# Designing a nanobody against RraB

The target is the ribonuclease E inhibitor RraB from Pseudomonadota.

Target sequence: MFANMKAHTAWDLNGDLLWGYYFTAASKPELEEASKALVARGYRLVEVRPLEKASAGVPDLWQLHVERVEHHTPESLLARNEELYALAAKLRLNSYDGMDVGPAK

Starting nanobody, numbered sequentially along its chain: EVQLVESGGGLVQAGGSLGLSCSASGLTFSDFGMGWYRQAPGKQREFVARISTRGYVDYADTVKGRFTISRDNAKNTVYLQMNSLKPEDTAVYYCSSDFGYWPLYWGQGTLVTVSS

This is the structural model for those sequences.
Amino acid sequence: MFANMKAHTAWDLNGDLLWGYYFTAASKPELEEASKALVARGYRLVEVRPLEKASAGVPDLWQLHVERVEHHTPESLLARNEELYALAAKLRLNSYDGMDVGPAK
Amino acid sequence: EVQLVESGGGLVQAGGSLGLSCSASGLTFSDFGMGWYRQAPGKQREFVARISTRGYVDYADTVKGRFTISRDNAKNTVYLQMNSLKPEDTAVYYCSSDFGYWPLYWGQGTLVTVSS
Repeated sequence: MFANMKAHTAWDLNGDLLWGYYFTAASKPELEEASKALVARGYRLVEVRPLEKASAGVPDLWQLHVERVEHHTPESLLARNEELYALAAKLRLNSYDGMDVGPAK
Repeated sequence: EVQLVESGGGLVQAGGSLGLSCSASGLTFSDFGMGWYRQAPGKQREFVARISTRGYVDYADTVKGRFTISRDNAKNTVYLQMNSLKPEDTAVYYCSSDFGYWPLYWGQGTLVTVSS
């Protein structure tokens, strides 16, 4: 990830970037509760939405998107991912589904 | 070495249809989200569609209802079926693969031209 960012962006990897974090659950209320816990931890709520299915055989699922302007190293990102996996388990969510990153303003 | 290779681009009249495909190699395909982006001349690259590892899809509002993304993990291939094409859909279309939601790898692109 960080090598890819260095090779393909002009971003300052030593500065703050806009990090997005994604969670899933079977119901909207579960994610609304999770969003409160994340907002209390300093994340900004972007949205809670139903996921569109590619086929009828895929289960219904909802997604929570939160974001935070912050700096990460490979080590701090690994620690954050471990923290968010543990939080999703503690809150009985379906998953912590990953992250993305973009430029901060 | 990861390689993504797009094919199926070409010239099509407005209202027509075109199917794109992207063959992936050098990765465990089923572990990656797959997507399509496009870039028109003089514009920034924009999101078109994404399909997750678990079969959930996302579309840009401008293509919803007209474009369909699908994947075949046995063939390491992602597809974009484009229907009801408009001149504004003219662009170079790029295949992407992502881990989580971050696009890690990109194809070279395939040109789609929609004439009025």

Every structure and outcome described here is a computed prediction, not a laboratory measurement.

## The CDR2 and CDR3 loops

Q: The first step makes the swaps G55->M/D58->E/Y105->E. Binder G55 shares a backbone hydrogen bond with target A54, D58 forms a salt bridge with target R49, and Y105 has no lasting contact. Does complementarity improve?

A: Yes, predicted binding improves, and this becomes the baseline, the best design so far. M55 keeps the backbone bond and adds packing against target A54, E58 keeps the salt bridge, and E105 remains free. The added packing may help, but no swap is tested alone.

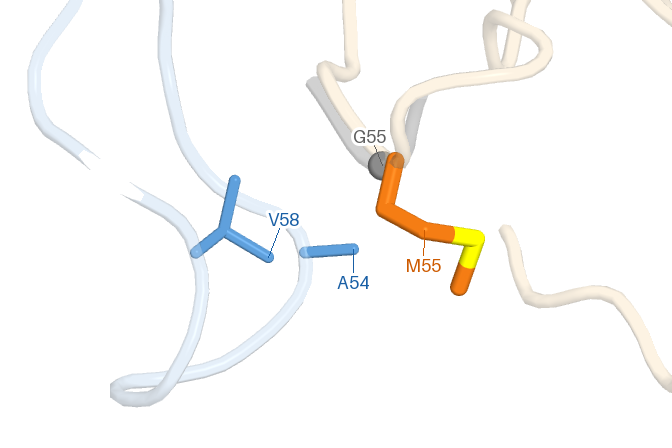
G55->M beside target A54 and V58, with the old side chain gray, the new one orange and target residues blue. Each close-up shows one of several predicted models, with close polar atoms joined by dashes; the text follows the consensus of the predictions, so the two can differ.

Q: Is the binder improved by M55->I/G100->W/W102->I? M55 rests on target A54, G100 grazes target D97, G98 and M99, and W102 nestles among target M1, M5, W11 and V101 while hydrogen-bonding to N4.

A: It appears not; predicted binding is far worse, and the baseline stays. The binder cannot be placed reliably, so contacts offer no explanation, though isoleucine may underfill the tryptophan's hydrophobic site.

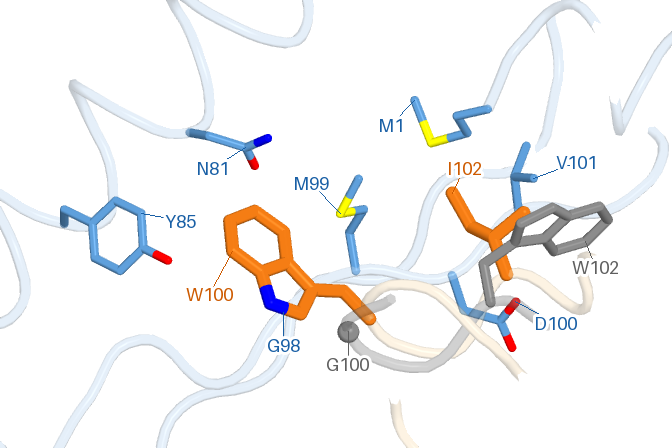
W102->I/G100->W near target M1, G98, M99 and V101.

Q: Does Y56->F/G100->Y/Y101->S weaken or strengthen the grip? Y56 lies against target L51, K53, V58 and L61 and hydrogen-bonds to the P59 backbone. Next to the lightly engaged G100, Y101 contacts target Y22, D97 and D100 and hydrogen-bonds to Q63 and the M99 backbone.

A: It greatly weakens the predicted grip, and no dependable pose emerges. Removing a hydroxyl, adding bulk and losing a ring could each contribute.

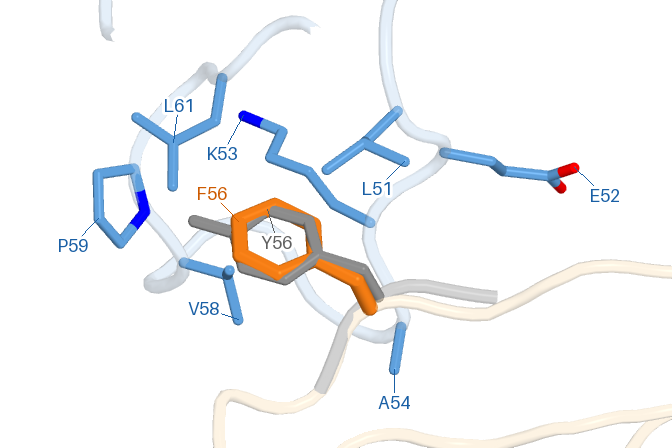
Y56->F among target L51, K53, V58, P59 and L61.

Q: Imagine the baseline with only Y101->N, replacing the ring that meets target Y22, Q63, D97 and D100. How does affinity compare?

A: Predicted affinity is far lower. N101 still touches target Y22 and D100 but loses D97 and the hydrogen bonds to Q63 and M99. Asparagine is probably too short to span this site.

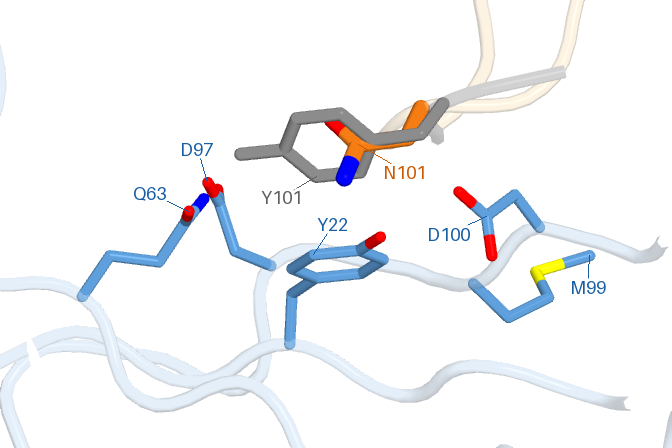
Y101->N with target Y22, Q63, D97, M99 and D100.

Q: Does R54->Q/G100->F/P103->Q improve the fit? R54 forms a salt bridge with target D97 and hydrogen bonds with N94 and S95. G100 skims target D97 through M99, and P103 brushes target N4.

A: No, modelled binding worsens sharply. Q54 only grazes target V58, F100 presses on target D97 and G98, and Q103 makes no regular contact. Y101 also loses its backbone bond to target M99, suggesting that a disturbed CDR3 compounds the lost charge pair.

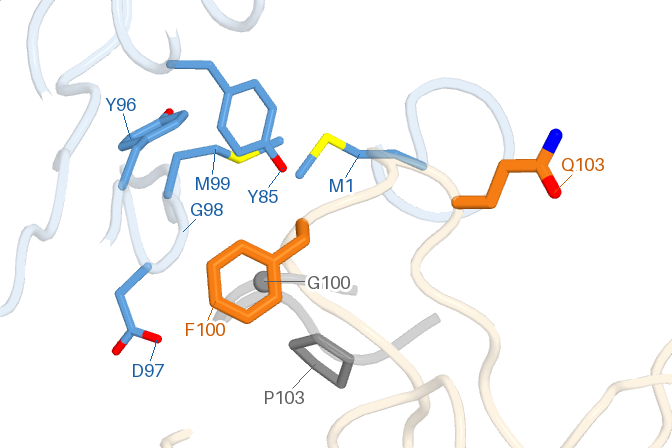
G100->F/P103->Q near target M1, D97, G98 and M99.

Q: Does the binder benefit from R54->Y/Y56->G/Y101->K? The old side chains engage target D97, the patch around target L51, and target Y22 and Q63, respectively.

A: Apparently not; computed binding is much poorer, with no trustworthy placement. Changing three well-connected residues together probably removes too much support.

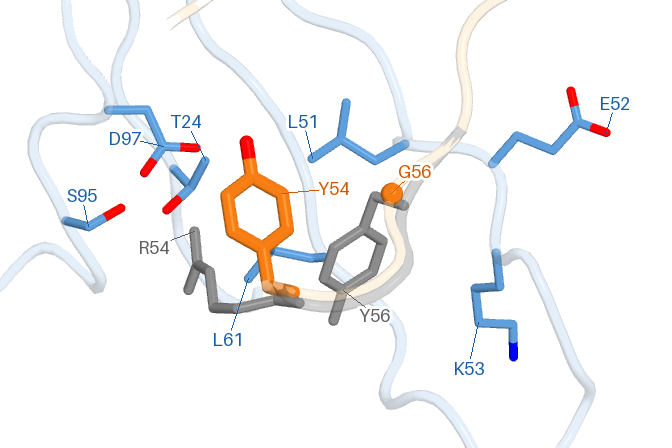
R54->Y/Y56->G overlaid on the baseline pose, near target L51, L61, S95 and D97.

## Along target L51 to L61

Q: Does Y56->I/V57->Y/F99->W tighten or loosen the hold? Y56 covers the target's L51 patch, V57 pairs backbones with target E52 and touches A54, and F99 leans on target M99.

A: The predicted hold is far looser, and the pose is too uncertain to read. Isoleucine may be a poor substitute for the broad Y56 ring, but its effect is not isolated.

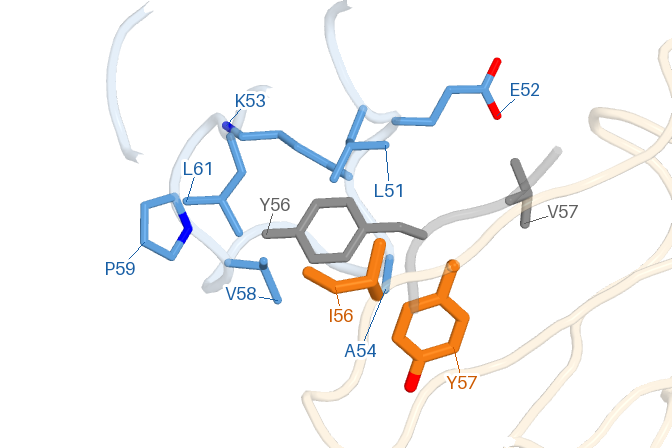
Y56->I/V57->Y beside target L51, E52, A54 and L61.

Q: Picture a version differing only by V57->Y/Y59->F/L104->Y. V57 and Y59 both rest on target E52, while L104 touches target M1 and bonds through its backbone to N4. Where does affinity land?

A: Far below the baseline, by prediction. Y57 keeps its backbone bond and adds contact with target K53, but F59 leaves target E52 and Y104 loses the bond to target N4. The extra packing seems not to offset those losses.

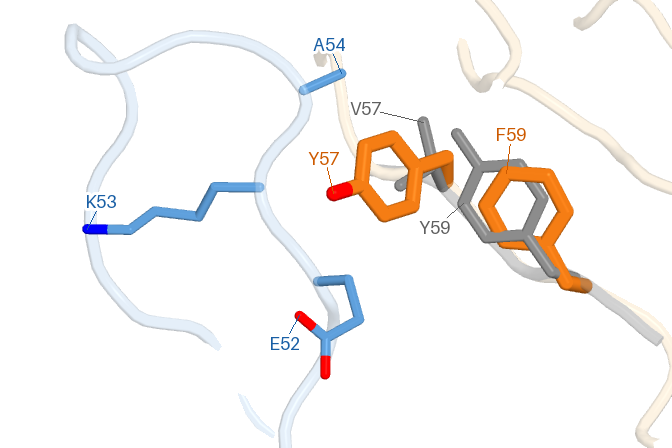
V57->Y/Y59->F with target E52, K53 and A54.

Q: Does Y56->S/Y59->M/Y101->G improve complementarity? These tyrosines sit against the target's L51 patch, E52 and Y22, respectively.

A: No, predicted binding falls steeply, and no convincing arrangement is found. Stripping three rings likely leaves too little surface to seat the loops.

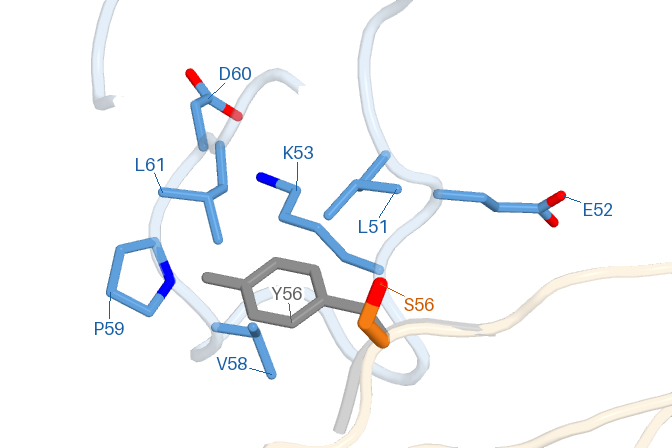
Y56->S superimposed on the baseline pose, near target L51, V58, P59 and L61.

## The target's N-terminus and the strand around G98

Q: Is the binder improved by L104->D alone? The leucine contacts target M1, and its backbone hydrogen-bonds to target N4.

A: It appears so; predicted binding improves, and the swap joins the baseline. D104 keeps the bond to target N4 and adds one to the M1 backbone, while W102 gains packing on target N4. A small hydrogen-bond acceptor seems to suit this end of the target.

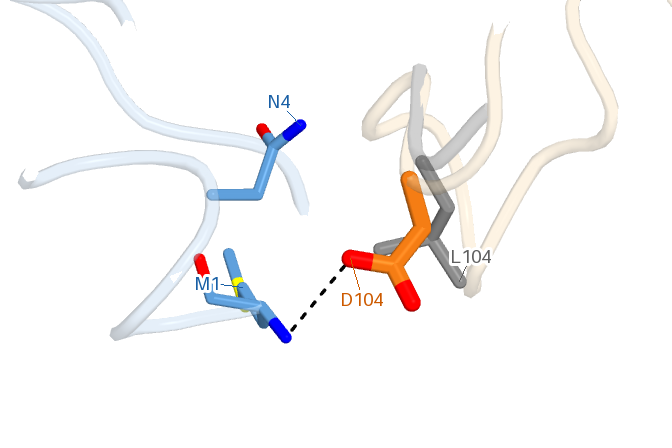
L104->D beside target M1 and N4.

Q: Does G100->M weaken or strengthen the grip, given that the glycine hardly reaches target D97, G98 and M99?

A: It weakens the modelled grip and is dropped. M100 lies against target Y96, G98 and M99, and Y101 gains a bond to target D97. However, R54 loses target S95, Y101 loses target D100, and W102 loses its packing on target N4. Accommodating methionine may cost more than it returns.

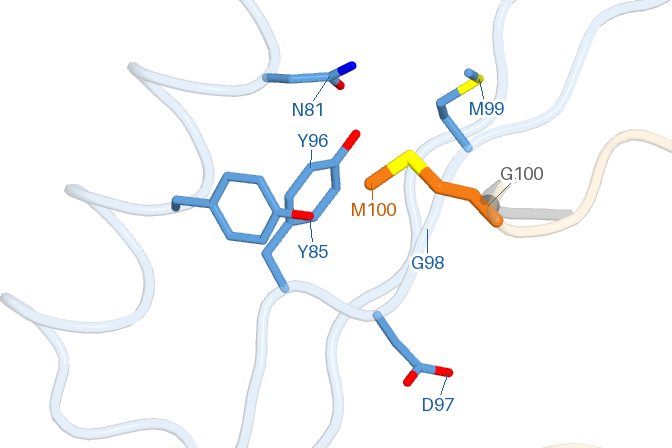
G100->M near target N81, Y96, G98 and M99.

Q: Suppose the baseline takes D31->T/F99->Y/G100->M. D31 in CDR1 has no stable contact, F99 touches target M1 and M99, and G100 skims the target strand. How does affinity compare?

A: Expected affinity is lower. T31 stays unengaged, Y99 retains only target M99, and M100 again meets target Y96, G98 and M99. Y101 loses packing on target D97 and D100, so the loop may again sit less comfortably.

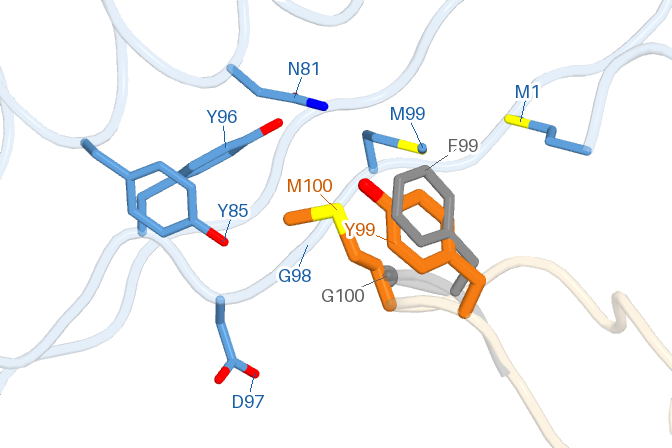
G100->M/F99->Y with target M1, Y96, G98 and M99.

## Around target R49 and Q63

Q: Does E58->Y, which replaces the salt-bridge partner of target R49, make a better match?

A: No, predicted binding is far worse. Y58 settles against target L51 instead, and binder F99 loses target M1 and M99. This single swap suggests that a negative charge facing R49 is worth more than added packing.

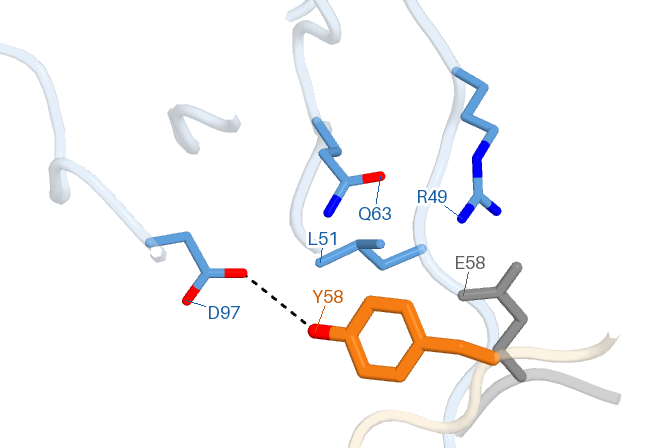
E58->Y beside target R49, L51 and Q63.

Q: Is E58->M/Y59->L/Y101->F an improvement? E58 pairs with target R49, Y59 touches target E52, and Y101 hydrogen-bonds to target Q63 and M99.

A: It appears not; computed binding drops heavily. M58 and L59 make only glancing contacts. F101 still packs against target Y22 and D97 but makes neither hydrogen bond, and R54 loses its salt bridge. Hydrophobic replacements probably cannot sustain this polar network.

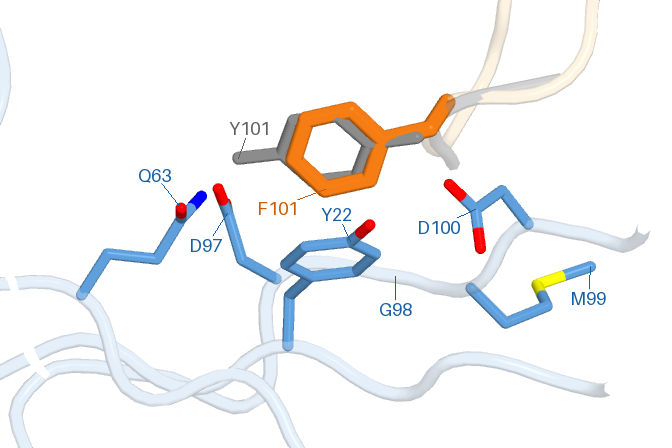
Y101->F among target Y22, Q63, D97 and M99.

Q: Does Y101->K alone tighten or loosen the hold where the tyrosine meets target Y22, Q63, D97 and D100?

A: It loosens the predicted hold, so the baseline stands. K101 preserves the bonds to target Q63 and M99 and the packing on Y22 and D100, but loses D97. Its reach may explain why the penalty is milder than with asparagine, though a flexible chain seems no match for the ring.

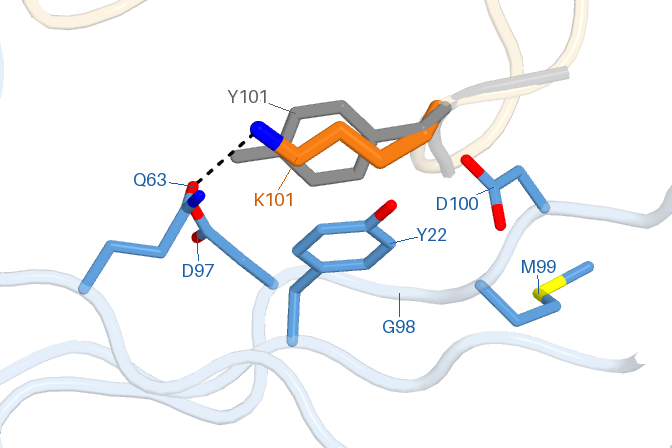
Y101->K with target Y22, Q63, M99 and D100.

## Packing surfaces of both loops

Q: Imagine the baseline with D98->F/F99->Y/G100->M. Binder D98 has no persistent contact, F99 rests on target M1 and M99, and G100 grazes target D97 through M99. How does affinity compare?

A: Predicted affinity is higher, and all three swaps enter the baseline. Y99 keeps both contacts, M100 reaches target N81, G98 and M99, and Y101 adds a bond to target D97 and packing on G98. F98 makes no lasting contact itself. Since the other two swaps fare worse alongside D31->T, F98 may help by reshaping the loop, although it is never tested alone.

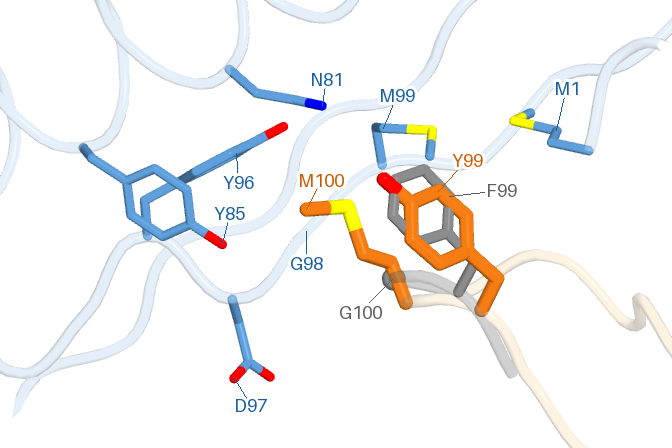
G100->M/F99->Y near target M1, N81, G98 and M99.

Q: Does I51->Y/Y56->W/D104->N improve complementarity? I51 brushes target A54, Y56 fills the target's L51 patch, and D104 bonds to target M1 and N4.

A: No, modelled binding worsens greatly. Y51 packs against target A54 and N104 keeps both bonds, but W56 retains only target L51, losing K53, V58, L61 and the P59 bond. A poorly fitting tryptophan is the likeliest cause.

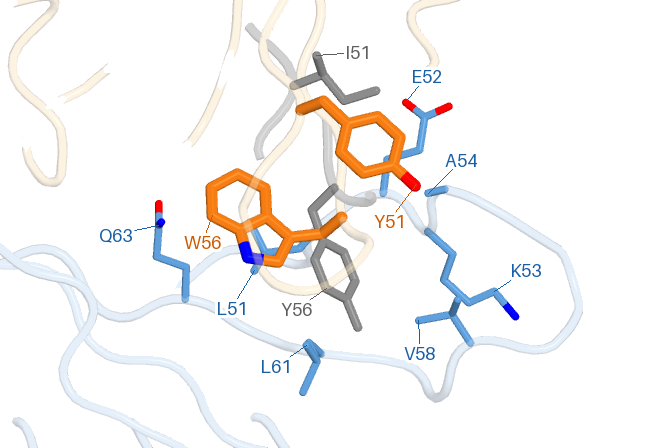
Y56->W/I51->Y beside target L51, K53, A54 and L61.

Q: Is the binder improved by Y59->F/W102->F/D104->Q? Y59 touches target E52, W102 occupies the hydrophobic site around target W11 and bonds to N4, and D104 bonds to target M1 and N4.

A: It appears not; predicted binding is about the same, and the baseline stays. F59 keeps its contact, F102 keeps the hydrophobic partners but loses target N4, and Q104 keeps both bonds while packing on N4. M100 loses target N81. These substitutes seem to preserve the main interactions, though gains and losses could cancel.

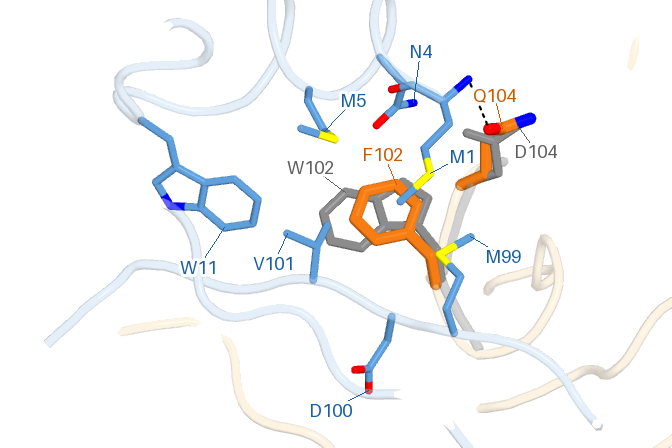
W102->F/D104->Q with target M1, N4, M5, W11 and V101.

## The whole interface

The best design comes from step 16 and is predicted to bind far better than the start. It carries G55->M/D58->E/D98->F/F99->Y/G100->M/L104->D/Y105->E.

Final sequence: EVQLVESGGGLVQAGGSLGLSCSASGLTFSDFGMGWYRQAPGKQREFVARISTRMYVEYADTVKGRFTISRDNAKNTVYLQMNSLKPEDTAVYYCSSFYMYWPDEWGQGTLVTVSS

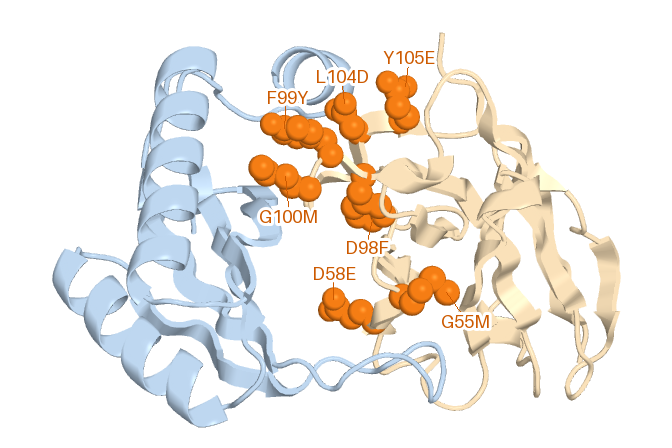
The final complex, with the target pale blue, the binder pale orange and side chains that differ from the start as orange spheres.

In CDR2, the predictions favor complementary charges: arginine at 54 for target D97 and an acidic residue at 58 for target R49. Between them, they favor tyrosine at 56 on the target's L51 patch, with M55 and V57 pairing backbones with target A54 and E52.

In CDR3, they favor tyrosine at 101, combining a ring with hydrogen bonding, an aromatic residue at 102 for the target's W11 site, and a polar acceptor such as aspartate at 104. Methionine at 100 is favored only in the company of binder F98 and Y99.

The predictions argue against removing either charge pair or replacing Y101. On the less direct evidence of combined swaps, they also discourage changing Y56 or putting large rings at binder positions 57 and 100.